Biochemist: The target is recombinase RecA from Pseudomonadota, possibly just one domain of it: MGNLLPTAEPKKTFSKSTALLPHKEDNMPFSEVEKHDLLSQKGIGPTILKRLMEMGLDDVKILAATSPDFILQRGAEITGSTCWRNSPQARNAIETAVNWAKSKV

The starting design is a 90-residue minibinder: QSARERRRERLLERLDEFADESYDEAKEQIRKNPGDPERAIRAIERIKKRLRRYREAVVRMVGGDTSEFDETFEMNMEAYDDLIRLARAQ

In silico complex, binder last:
Amino acid sequence: MGNLLPTAEPKKTFSKSTALLPHKEDNMPFSEVEKHDLLSQKGIGPTILKRLMEMGLDDVKILAATSPDFILQRGAEITGSTCWRNSPQARNAIETAVNWAKSKV
Amino acid sequence: QSARERRRERLLERLDEFADESYDEAKEQIRKNPGDPERAIRAIERIKKRLRRYREAVVRMVGGDTSEFDETFEMNMEAYDDLIRLARAQ
Repeated sequence: MGNLLPTAEPKKTFSKSTALLPHKEDNMPFSEVEKHDLLSQKGIGPTILKRLMEMGLDDVKILAATSPDFILQRGAEITGSTCWRNSPQARNAIETAVNWAKSKV
Repeated sequence: QSARERRRERLLERLDEFADESYDEAKEQIRKNPGDPERAIRAIERIKKRLRRYREAVVRMVGGDTSEFDETFEMNMEAYDDLIRLARAQ
């Protein structure tokens, strides 16, 4: 009897409760610590982070193994635009992110 | 791709770049004001306001569906608020 997980769940059934965490099952490859560490790198901001996550590169091992040129080309394919791929700012940011990831593996 | 479509693309991409450049600026405000969190916070609030105005201008110029860019912008605003919380905790 004492092993009822639903005992903690009455708060989840609380009609206005944000204790319901439907994305508890979500995969979060970057931890909050990793996100903050990456965001602390010069030239890295929330837009670059979001794009890495959209490409499935929010995994340190995967990012470390991925070439900057591939990332830039994939960004162009996802957006349907070459503006980002051709941007020196984007290239510098992606190189920084890949090097950051390599330093963690 | 029409000239109008190329201009739309450039403006929206520049908005995203400007948001990350501004984020670097916000980080610098915390770094250079270690004993004065209120000064850092005021500077970050000004950066946020400038970014909002810039976004509003871009959205007016390009029109149409900007929902993908709206999501990115909200993520940016949350990240700036995290920087402000960091500054207050000093």

How does it sit?

Structural biologist: Along binder helix 1, Glu13 and Asp16 pair with target Arg51, Tyr23 rests on target Leu39, Gly45 and Pro46, and Asp20, Asp24 and Lys27 hydrogen-bond to target backbone. Helix 3 lies against target Pro46, Thr47 and Lys50. All structures and binding effects here are computed, plausible estimates rather than measurements.

Biochemist: Mutations are always in the binder, and the reference is the best design so far. Do Glu71 to Arg and Ala79 to Gly improve or spoil binding? The originals touch target Lys50 and Pro46, respectively.

Structural biologist: They are predicted to improve it, making this variant the reference. Both new residues only graze those partners, but binder Glu68 gains a salt bridge to target Lys50, which may explain the benefit.

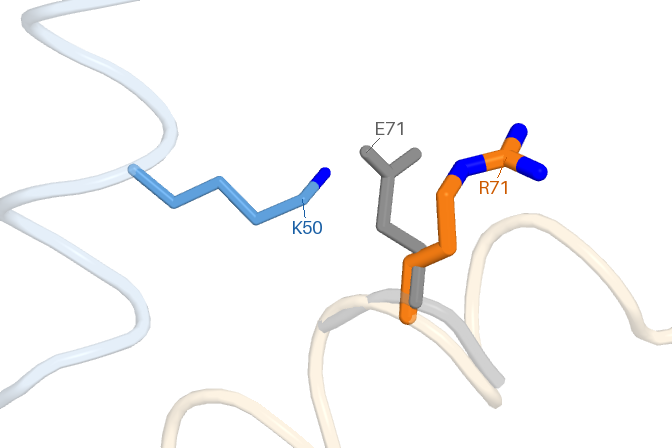
Glu71 to Arg beside target Lys50, with the old side chain gray, the new one orange and target residues blue. Dashes in these pictures mark polar contacts in a single prediction; only those that persist from model to model count as bonds in the text.

Biochemist: Do Glu9 to Gln, Glu17 to Ile, Glu21 to Val and Lys27 to Arg sacrifice strength? The glutamates contact target Ser81, Ser87 and Gln89; the lysine bonds to target backbone.

Structural biologist: Yes, predicted strength falls sharply. Arg27 keeps the backbone bonds, but positions 9 and 17 lose their hydrogen bonds, and binder Glu13 leaves target Arg51. The new contacts apparently cannot compensate.

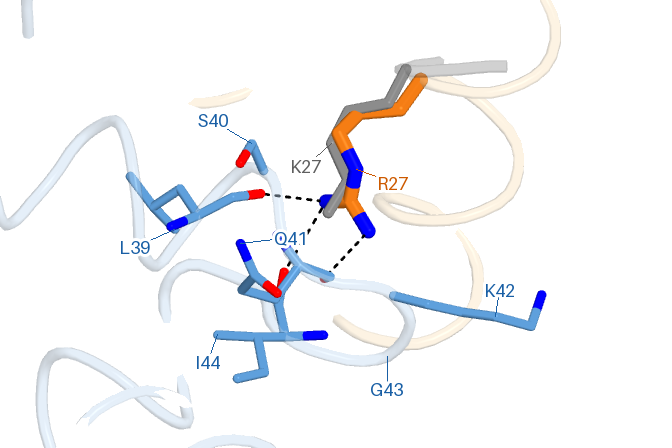
Lys27 to Arg near target Leu39, Ser40, Gln41 and Ile44.

Biochemist: Take Glu9 to Gln, Asp16 to Thr, Asp20 to Met and Thr72 to Leu, whose target partners include Ser81, Arg51, Thr47 and Lys50, respectively. Tighter, looser or the same?

Structural biologist: Much looser in the prediction, with no reliable placement. Removing several polar anchors together may be responsible.

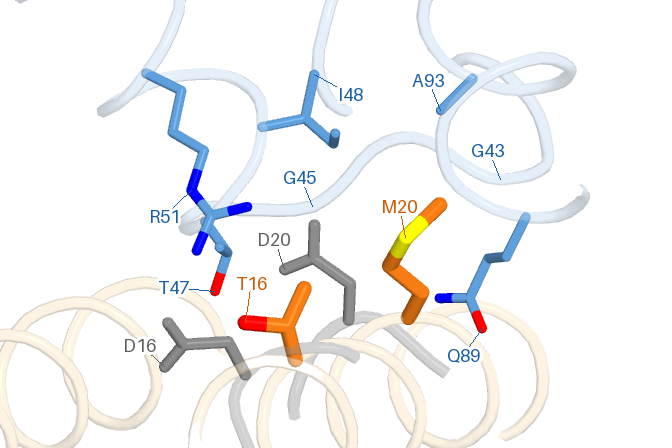
Asp20 to Met and Asp16 to Thr, overlaid on the reference pose near target Thr47, Ile48 and Arg51.

Biochemist: Do Glu13 to Gln, Asp65 to Ser, Thr72 to Ile and Met75 to Glu help or hurt? Glu13 pairs with target Arg51, loop residue Asp65 has no steady partner, and the others touch target Lys50.

Structural biologist: They are predicted to hurt badly. No dependable pose emerges, so contacts cannot say why.

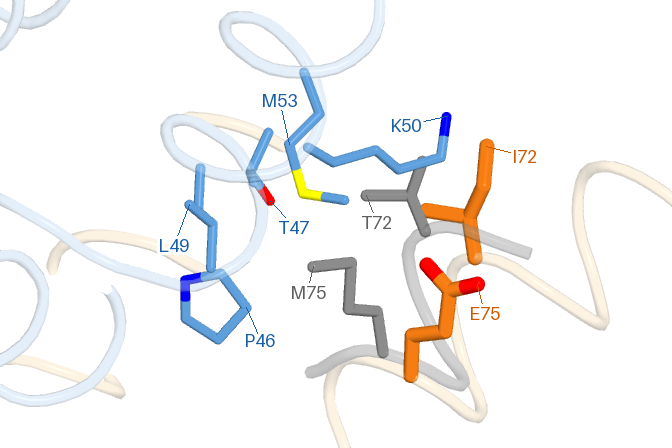
Thr72 to Ile and Met75 to Glu, overlaid on the reference pose near target Thr47 and Lys50.

Biochemist: Do Asp24 to Glu and Lys27 to Glu cost strength? Asp24 bonds to target backbone at Gly43, and Lys27 at Leu39, Gln41 and Ile44.

Structural biologist: Yes, the computed loss is large and the pose uncertain. Lysine can donate hydrogen bonds to backbone carbonyls and glutamate cannot, a likely cause, though lengthening residue 24 could contribute.

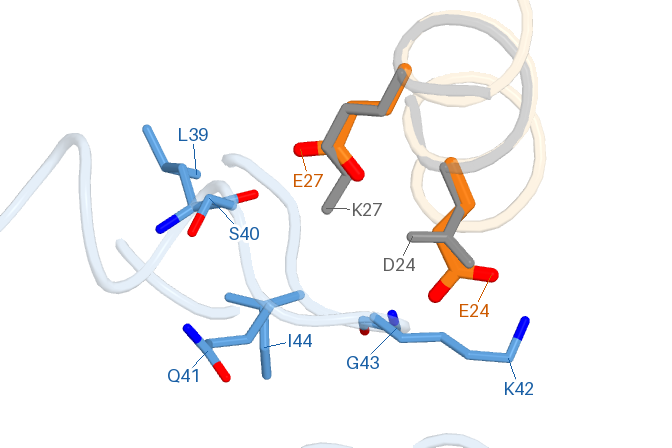
Lys27 to Glu and Asp24 to Glu, overlaid on the reference pose beside target Leu39 through Ile44.

Biochemist: Give a verdict on Glu17 to Arg, Asp20 to Glu, Glu21 to Gln and Glu68 to Leu. Their target partners include Ser87, Thr47, Gln89 and Lys50, respectively.

Structural biologist: Far looser, as modelled. Positions 20 and 21 make hydrogen bonds, so the lost links to target Ser87 and Lys50 are likelier explanations.

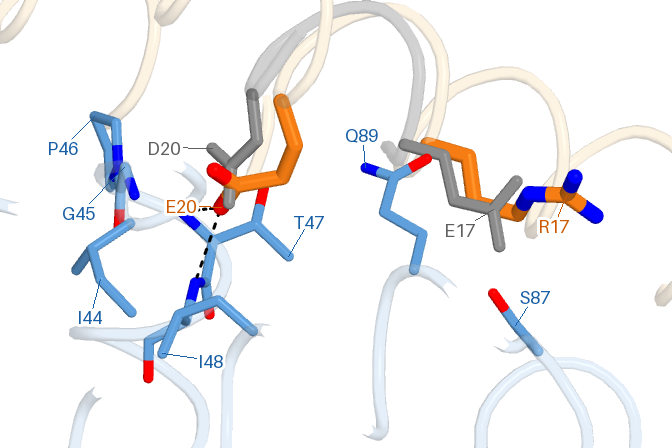
Asp20 to Glu and Glu17 to Arg near target Thr47, Ser87 and Gln89.

Biochemist: Do Glu13 to Gln, Asp16 to Phe and Ile41 to Val improve or spoil binding? Both acids pair with target Arg51; Ile41 has no steady partner.

Structural biologist: Seemingly neither, by prediction, so the reference stays. Both salt bridges go, while Gln13 rests on target Cys83 and Trp84, and Phe16 on target Thr47. Packing may offset the lost attraction.

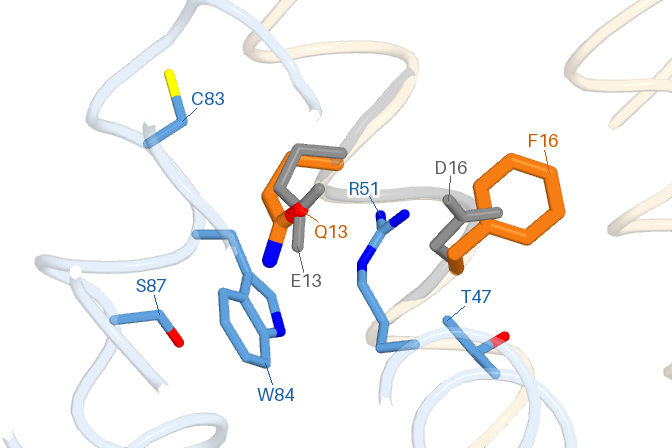
Glu13 to Gln and Asp16 to Phe near target Thr47, Arg51 and Trp84.

Biochemist: Do Glu9 to Ala, Asp20 to Thr, Tyr23 to Phe and Glu68 to Thr sacrifice strength? Their target contacts include Ser81, Thr47, Pro46 and Lys50, respectively.

Structural biologist: Yes, a large loss is expected, with no trustworthy pose. Removing three interacting carboxylates could explain it, leaving the tyrosine hydroxyl's importance unknown.

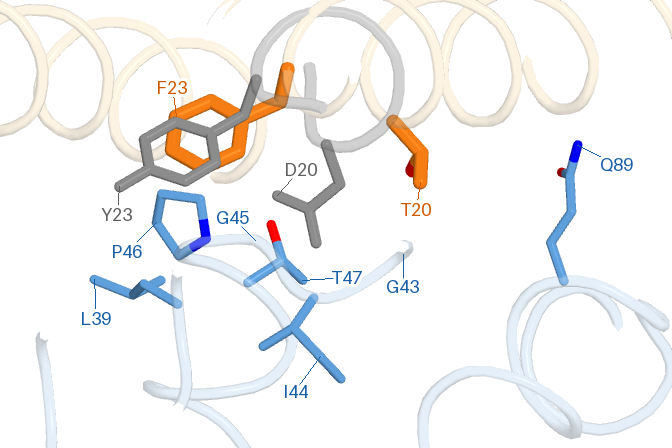
Tyr23 to Phe and Asp20 to Thr near target Leu39, Pro46 and Thr47.

Biochemist: Tighter, looser or the same for Glu17 to Arg, Tyr23 to Arg, Asp24 to Gly and Glu68 to His? The originals reach target Ser87, Pro46, Gly43 and Lys50, among others.

Structural biologist: Much looser by prediction, without a settled placement. Trading acids and an aromatic ring for positive charge probably suits this lysine- and arginine-bearing surface poorly.

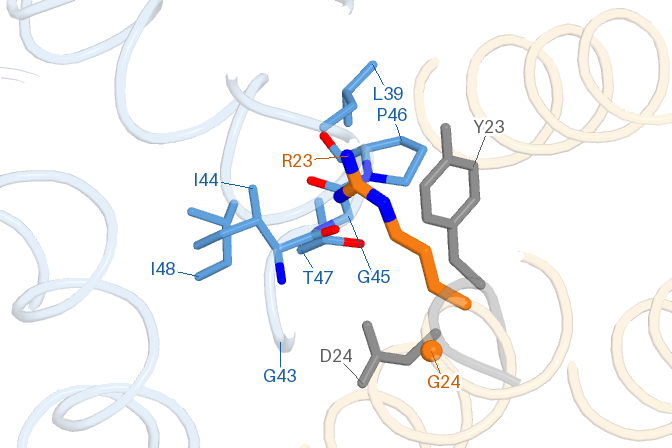
Tyr23 to Arg and Asp24 to Gly, overlaid on the reference pose near target Leu39, Gly43 and Pro46.

Biochemist: Do Glu13 to Gln, Thr72 to Ile and Met75 to Glu help or hurt? Glu13 pairs with target Arg51, Thr72 bonds to target Lys50, and Met75 touches target Leu49 and Lys50.

Structural biologist: They are predicted to help, and this becomes the reference. The pose shifts: Glu75 bonds to target Thr47 and pairs with target Arg51, which binder residues 13 and 16 release. That pairing plausibly helps. Gln13 lies against target Cys83 and Ser87, while Ile72 makes little contact. The earlier variant that also had Asp65 to Ser fared far worse, so that loop position seems to matter indirectly.

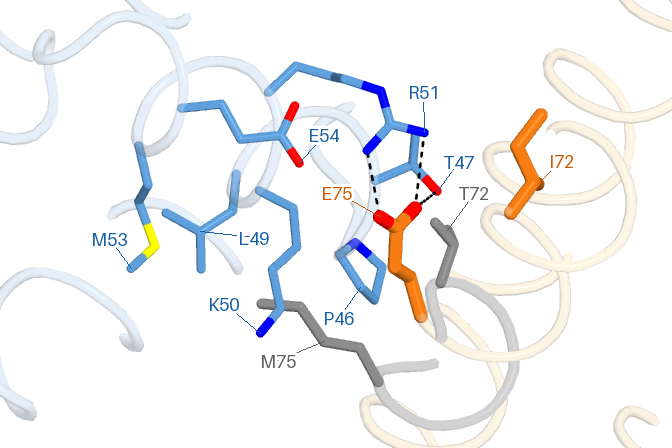
Met75 to Glu and Thr72 to Ile near target Thr47, Lys50 and Arg51.

Biochemist: Do Arg4 to Lys and Glu75 to Met cost strength? Arg4 has no steady partner; Glu75 holds target Thr47 and Arg51.

Structural biologist: Yes, computed strength drops steeply. Methionine touches target Thr47 and Lys50 but supplies neither polar link, probably the main loss.

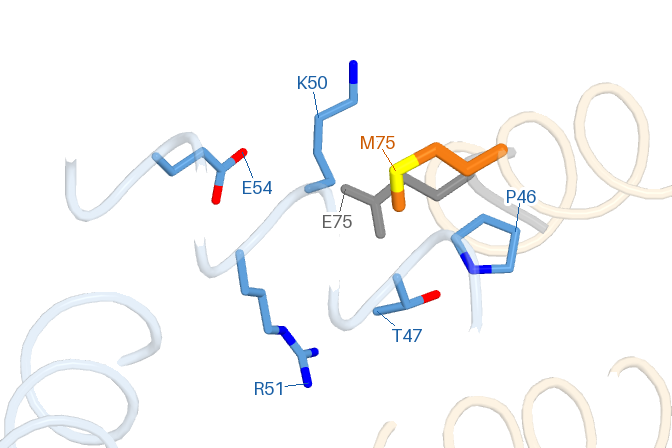
Glu75 to Met near target Thr47, Lys50 and Arg51.

Biochemist: Your verdict on Ile72 to Val and Glu75 to Lys? Ile72 only brushes target Thr47 and Arg51, which Glu75 engages.

Structural biologist: Far looser, as modelled. Both new residues lie against target Lys50. The charge reversal removes this position's salt bridge and may repel the basic patch.

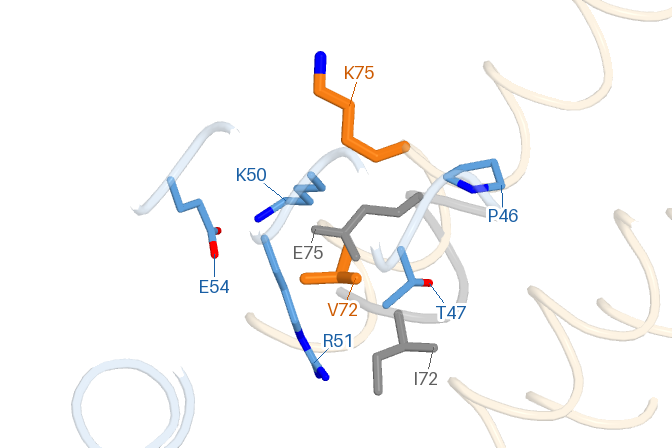
Glu75 to Lys and Ile72 to Val near target Lys50 and Arg51.

Biochemist: Do Glu9 to Tyr, Glu68 to Phe and Ile72 to Asn improve or spoil binding? Glu9 bonds to target Ser81 and Thr82, Glu68 now pairs with target Arg51, and Ile72 makes glancing contact.

Structural biologist: They are expected to spoil it severely, leaving no convincing pose. Bulky rings probably cannot replace those carboxylates.

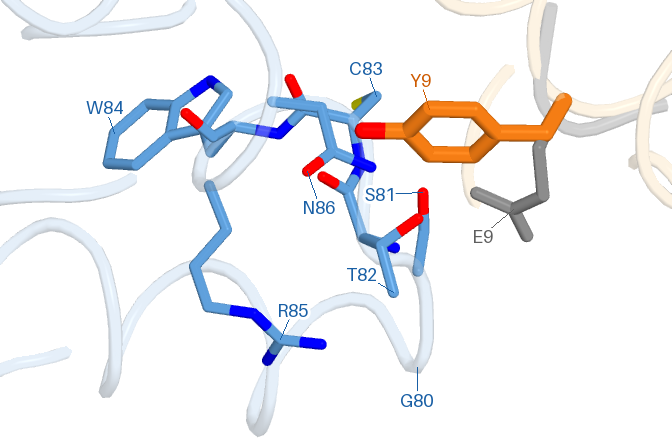
Glu9 to Tyr, overlaid on the reference pose near target Ser81 and Thr82.

Biochemist: Do Asp16 to Phe, Asp20 to Leu, Glu21 to Asp and Val59 to Ile sacrifice strength? Asp16 now bonds to target Trp84, Asp20 and Glu21 only skim the target, and Val59 has no steady partner.

Structural biologist: No, predicted strength improves, and all four mutations join the reference. Phe16 nestles among target Thr47, Ile48, Trp84 and Ala90; Leu20 touches target Gln89, and Asp21 hydrogen-bonds to it. Burying the ring plausibly helps, though its effect is not isolated. Earlier, Phe16 reached only target Thr47, so the shifted pose may matter.

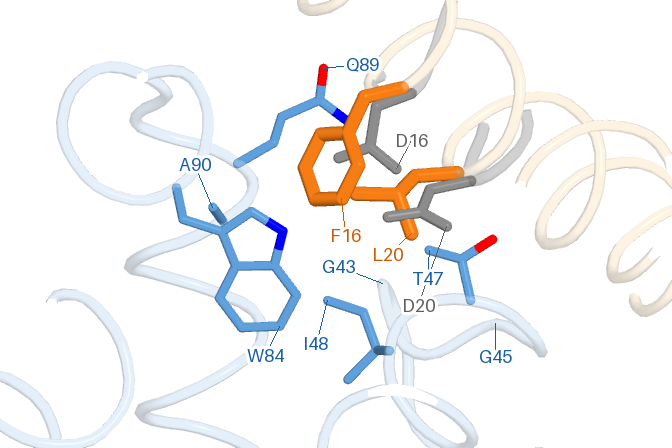
Asp16 to Phe and Asp20 to Leu near target Ile48, Trp84, Gln89 and Ala90.

Biochemist: Tighter, looser or the same for Gln13 to Lys and Glu75 to Met? Gln13 touches target Cys83, Asn86 and Ser87; Glu75 still holds target Thr47 and Arg51.

Structural biologist: Much looser by prediction, with no reliable placement. Losing Glu75 is again a suspect, perhaps compounded by the added positive charge.

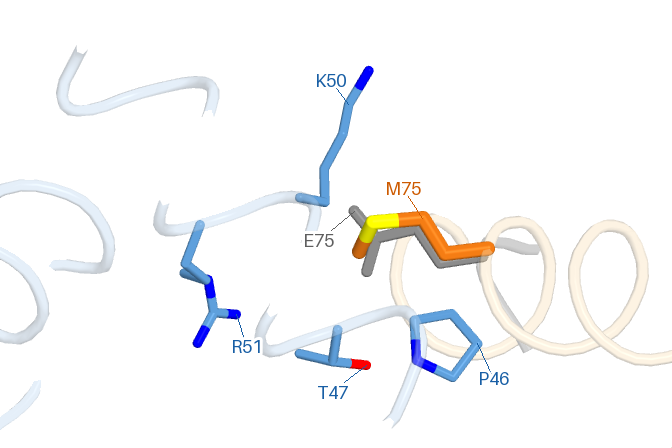
Glu75 to Met beside target Pro46, Thr47, Lys50 and Arg51.

Biochemist: Do Lys32 to Ala and Ile41 to Val help or hurt? Neither steadily touches the target.

Structural biologist: Predicted binding seems unchanged, and the reference stays. Both replacements remain outside the interface, presumably why they are tolerated.

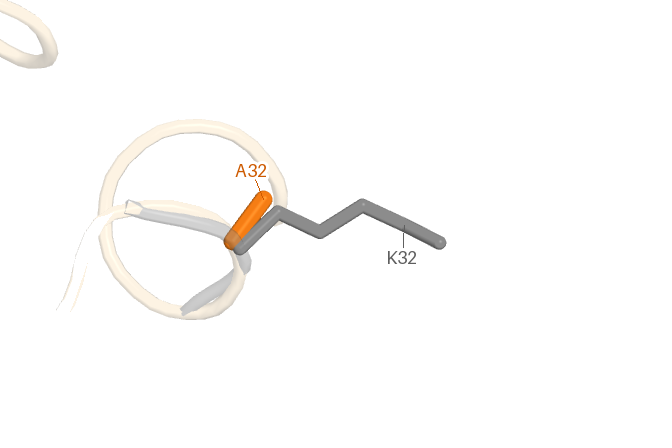
Lys32 to Ala, with no target residue close enough to draw.

Biochemist: Do Arg7 to Leu and Gln29 to Ala cost strength? These also lack steady target partners.

Structural biologist: Yes, modelled strength declines. Neither replacement gains a partner. Binder Glu9 loses its hydrogen bond to target Ser81, but the contacts offer no clear explanation.

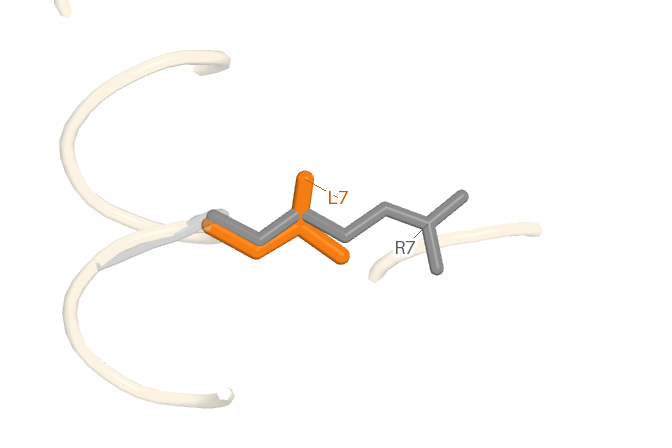
Arg7 to Leu, with no target residue close enough to draw.

Biochemist: Your verdict on Glu9 to Gln, Leu12 to Ile and Glu75 to Pro? Glu9 bonds to target Ser81 and Thr82, Leu12 grazes that serine, and Glu75 holds target Thr47 and Arg51.

Structural biologist: Far looser, as computed. Gln9 and Ile12 touch target Cys83, but Pro75 only packs, and target Arg51 loses both binder Glu75 and Glu68. Proline may also distort helix 3.

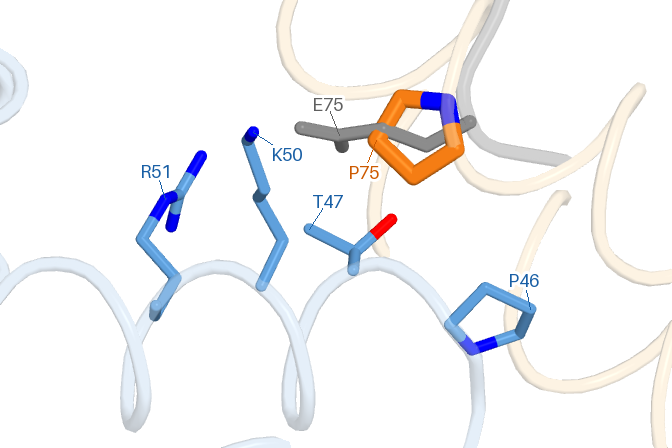
Glu75 to Pro near target Pro46, Lys50 and Arg51.

Biochemist: Do Phe16 to Asp, Leu20 to Asp and Glu75 to Met improve or spoil binding? Their target partners include Trp84, Gln89 and Arg51, respectively.

Structural biologist: They are predicted to spoil it greatly. Asp16 regains target Arg51, but Asp20 hardly engages, and the ring's packing and helix 3's bridges to that arginine disappear. The restored pairing apparently cannot cover those losses.

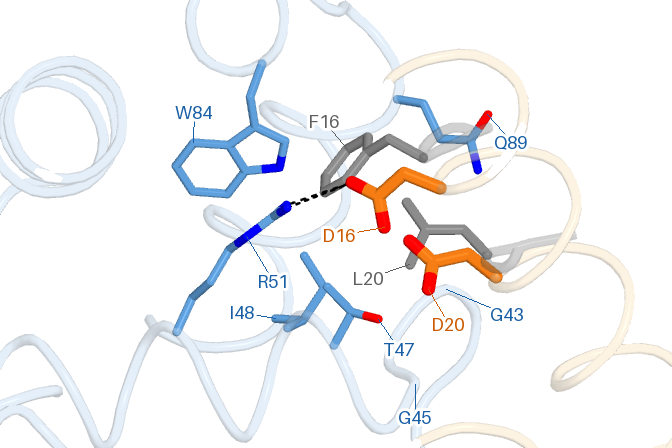
Phe16 to Asp and Leu20 to Asp near target Arg51, Trp84 and Gln89.

Biochemist: Which design is best overall?

Structural biologist: The one carrying Gln13, Phe16, Leu20, Asp21, Ile59, Arg71, Ile72, Glu75 and Gly79. It is predicted to bind far better than the start, with a confidently modelled interface: QSARERRRERLLQRLFEFALDSYDEAKEQIRKNPGDPERAIRAIERIKKRLRRYREAVIRMVGGDTSEFDRIFEENMEGYDDLIRLARAQ

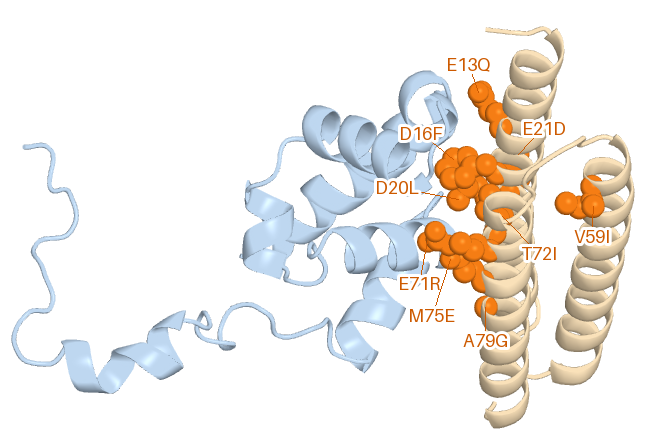
The final complex, with the target pale blue, the binder pale orange and side chains differing from the start as orange spheres.

Biochemist: What does this target want from a binder?

Structural biologist: The predictions favor acids at binder positions 75 and 68, facing target Arg51. Every variant that removes Glu75 fares far worse, although each carries other mutations too. In this pose, they favor an aromatic ring at 16 against target Ile48 and Trp84, and hydrogen-bonding side chains at 9, 17 and 21 for target Ser81, Ser87 and Gln89. Every reference also keeps Tyr23 against target Pro46, and Asp24 and Lys27 bonded to target backbone.

They disfavor methionine, lysine or proline in place of Glu75, reversing the charge at 27, and stripping several polar contacts at once. Positions outside the interface, such as binder Asp65, cannot be assumed free to change.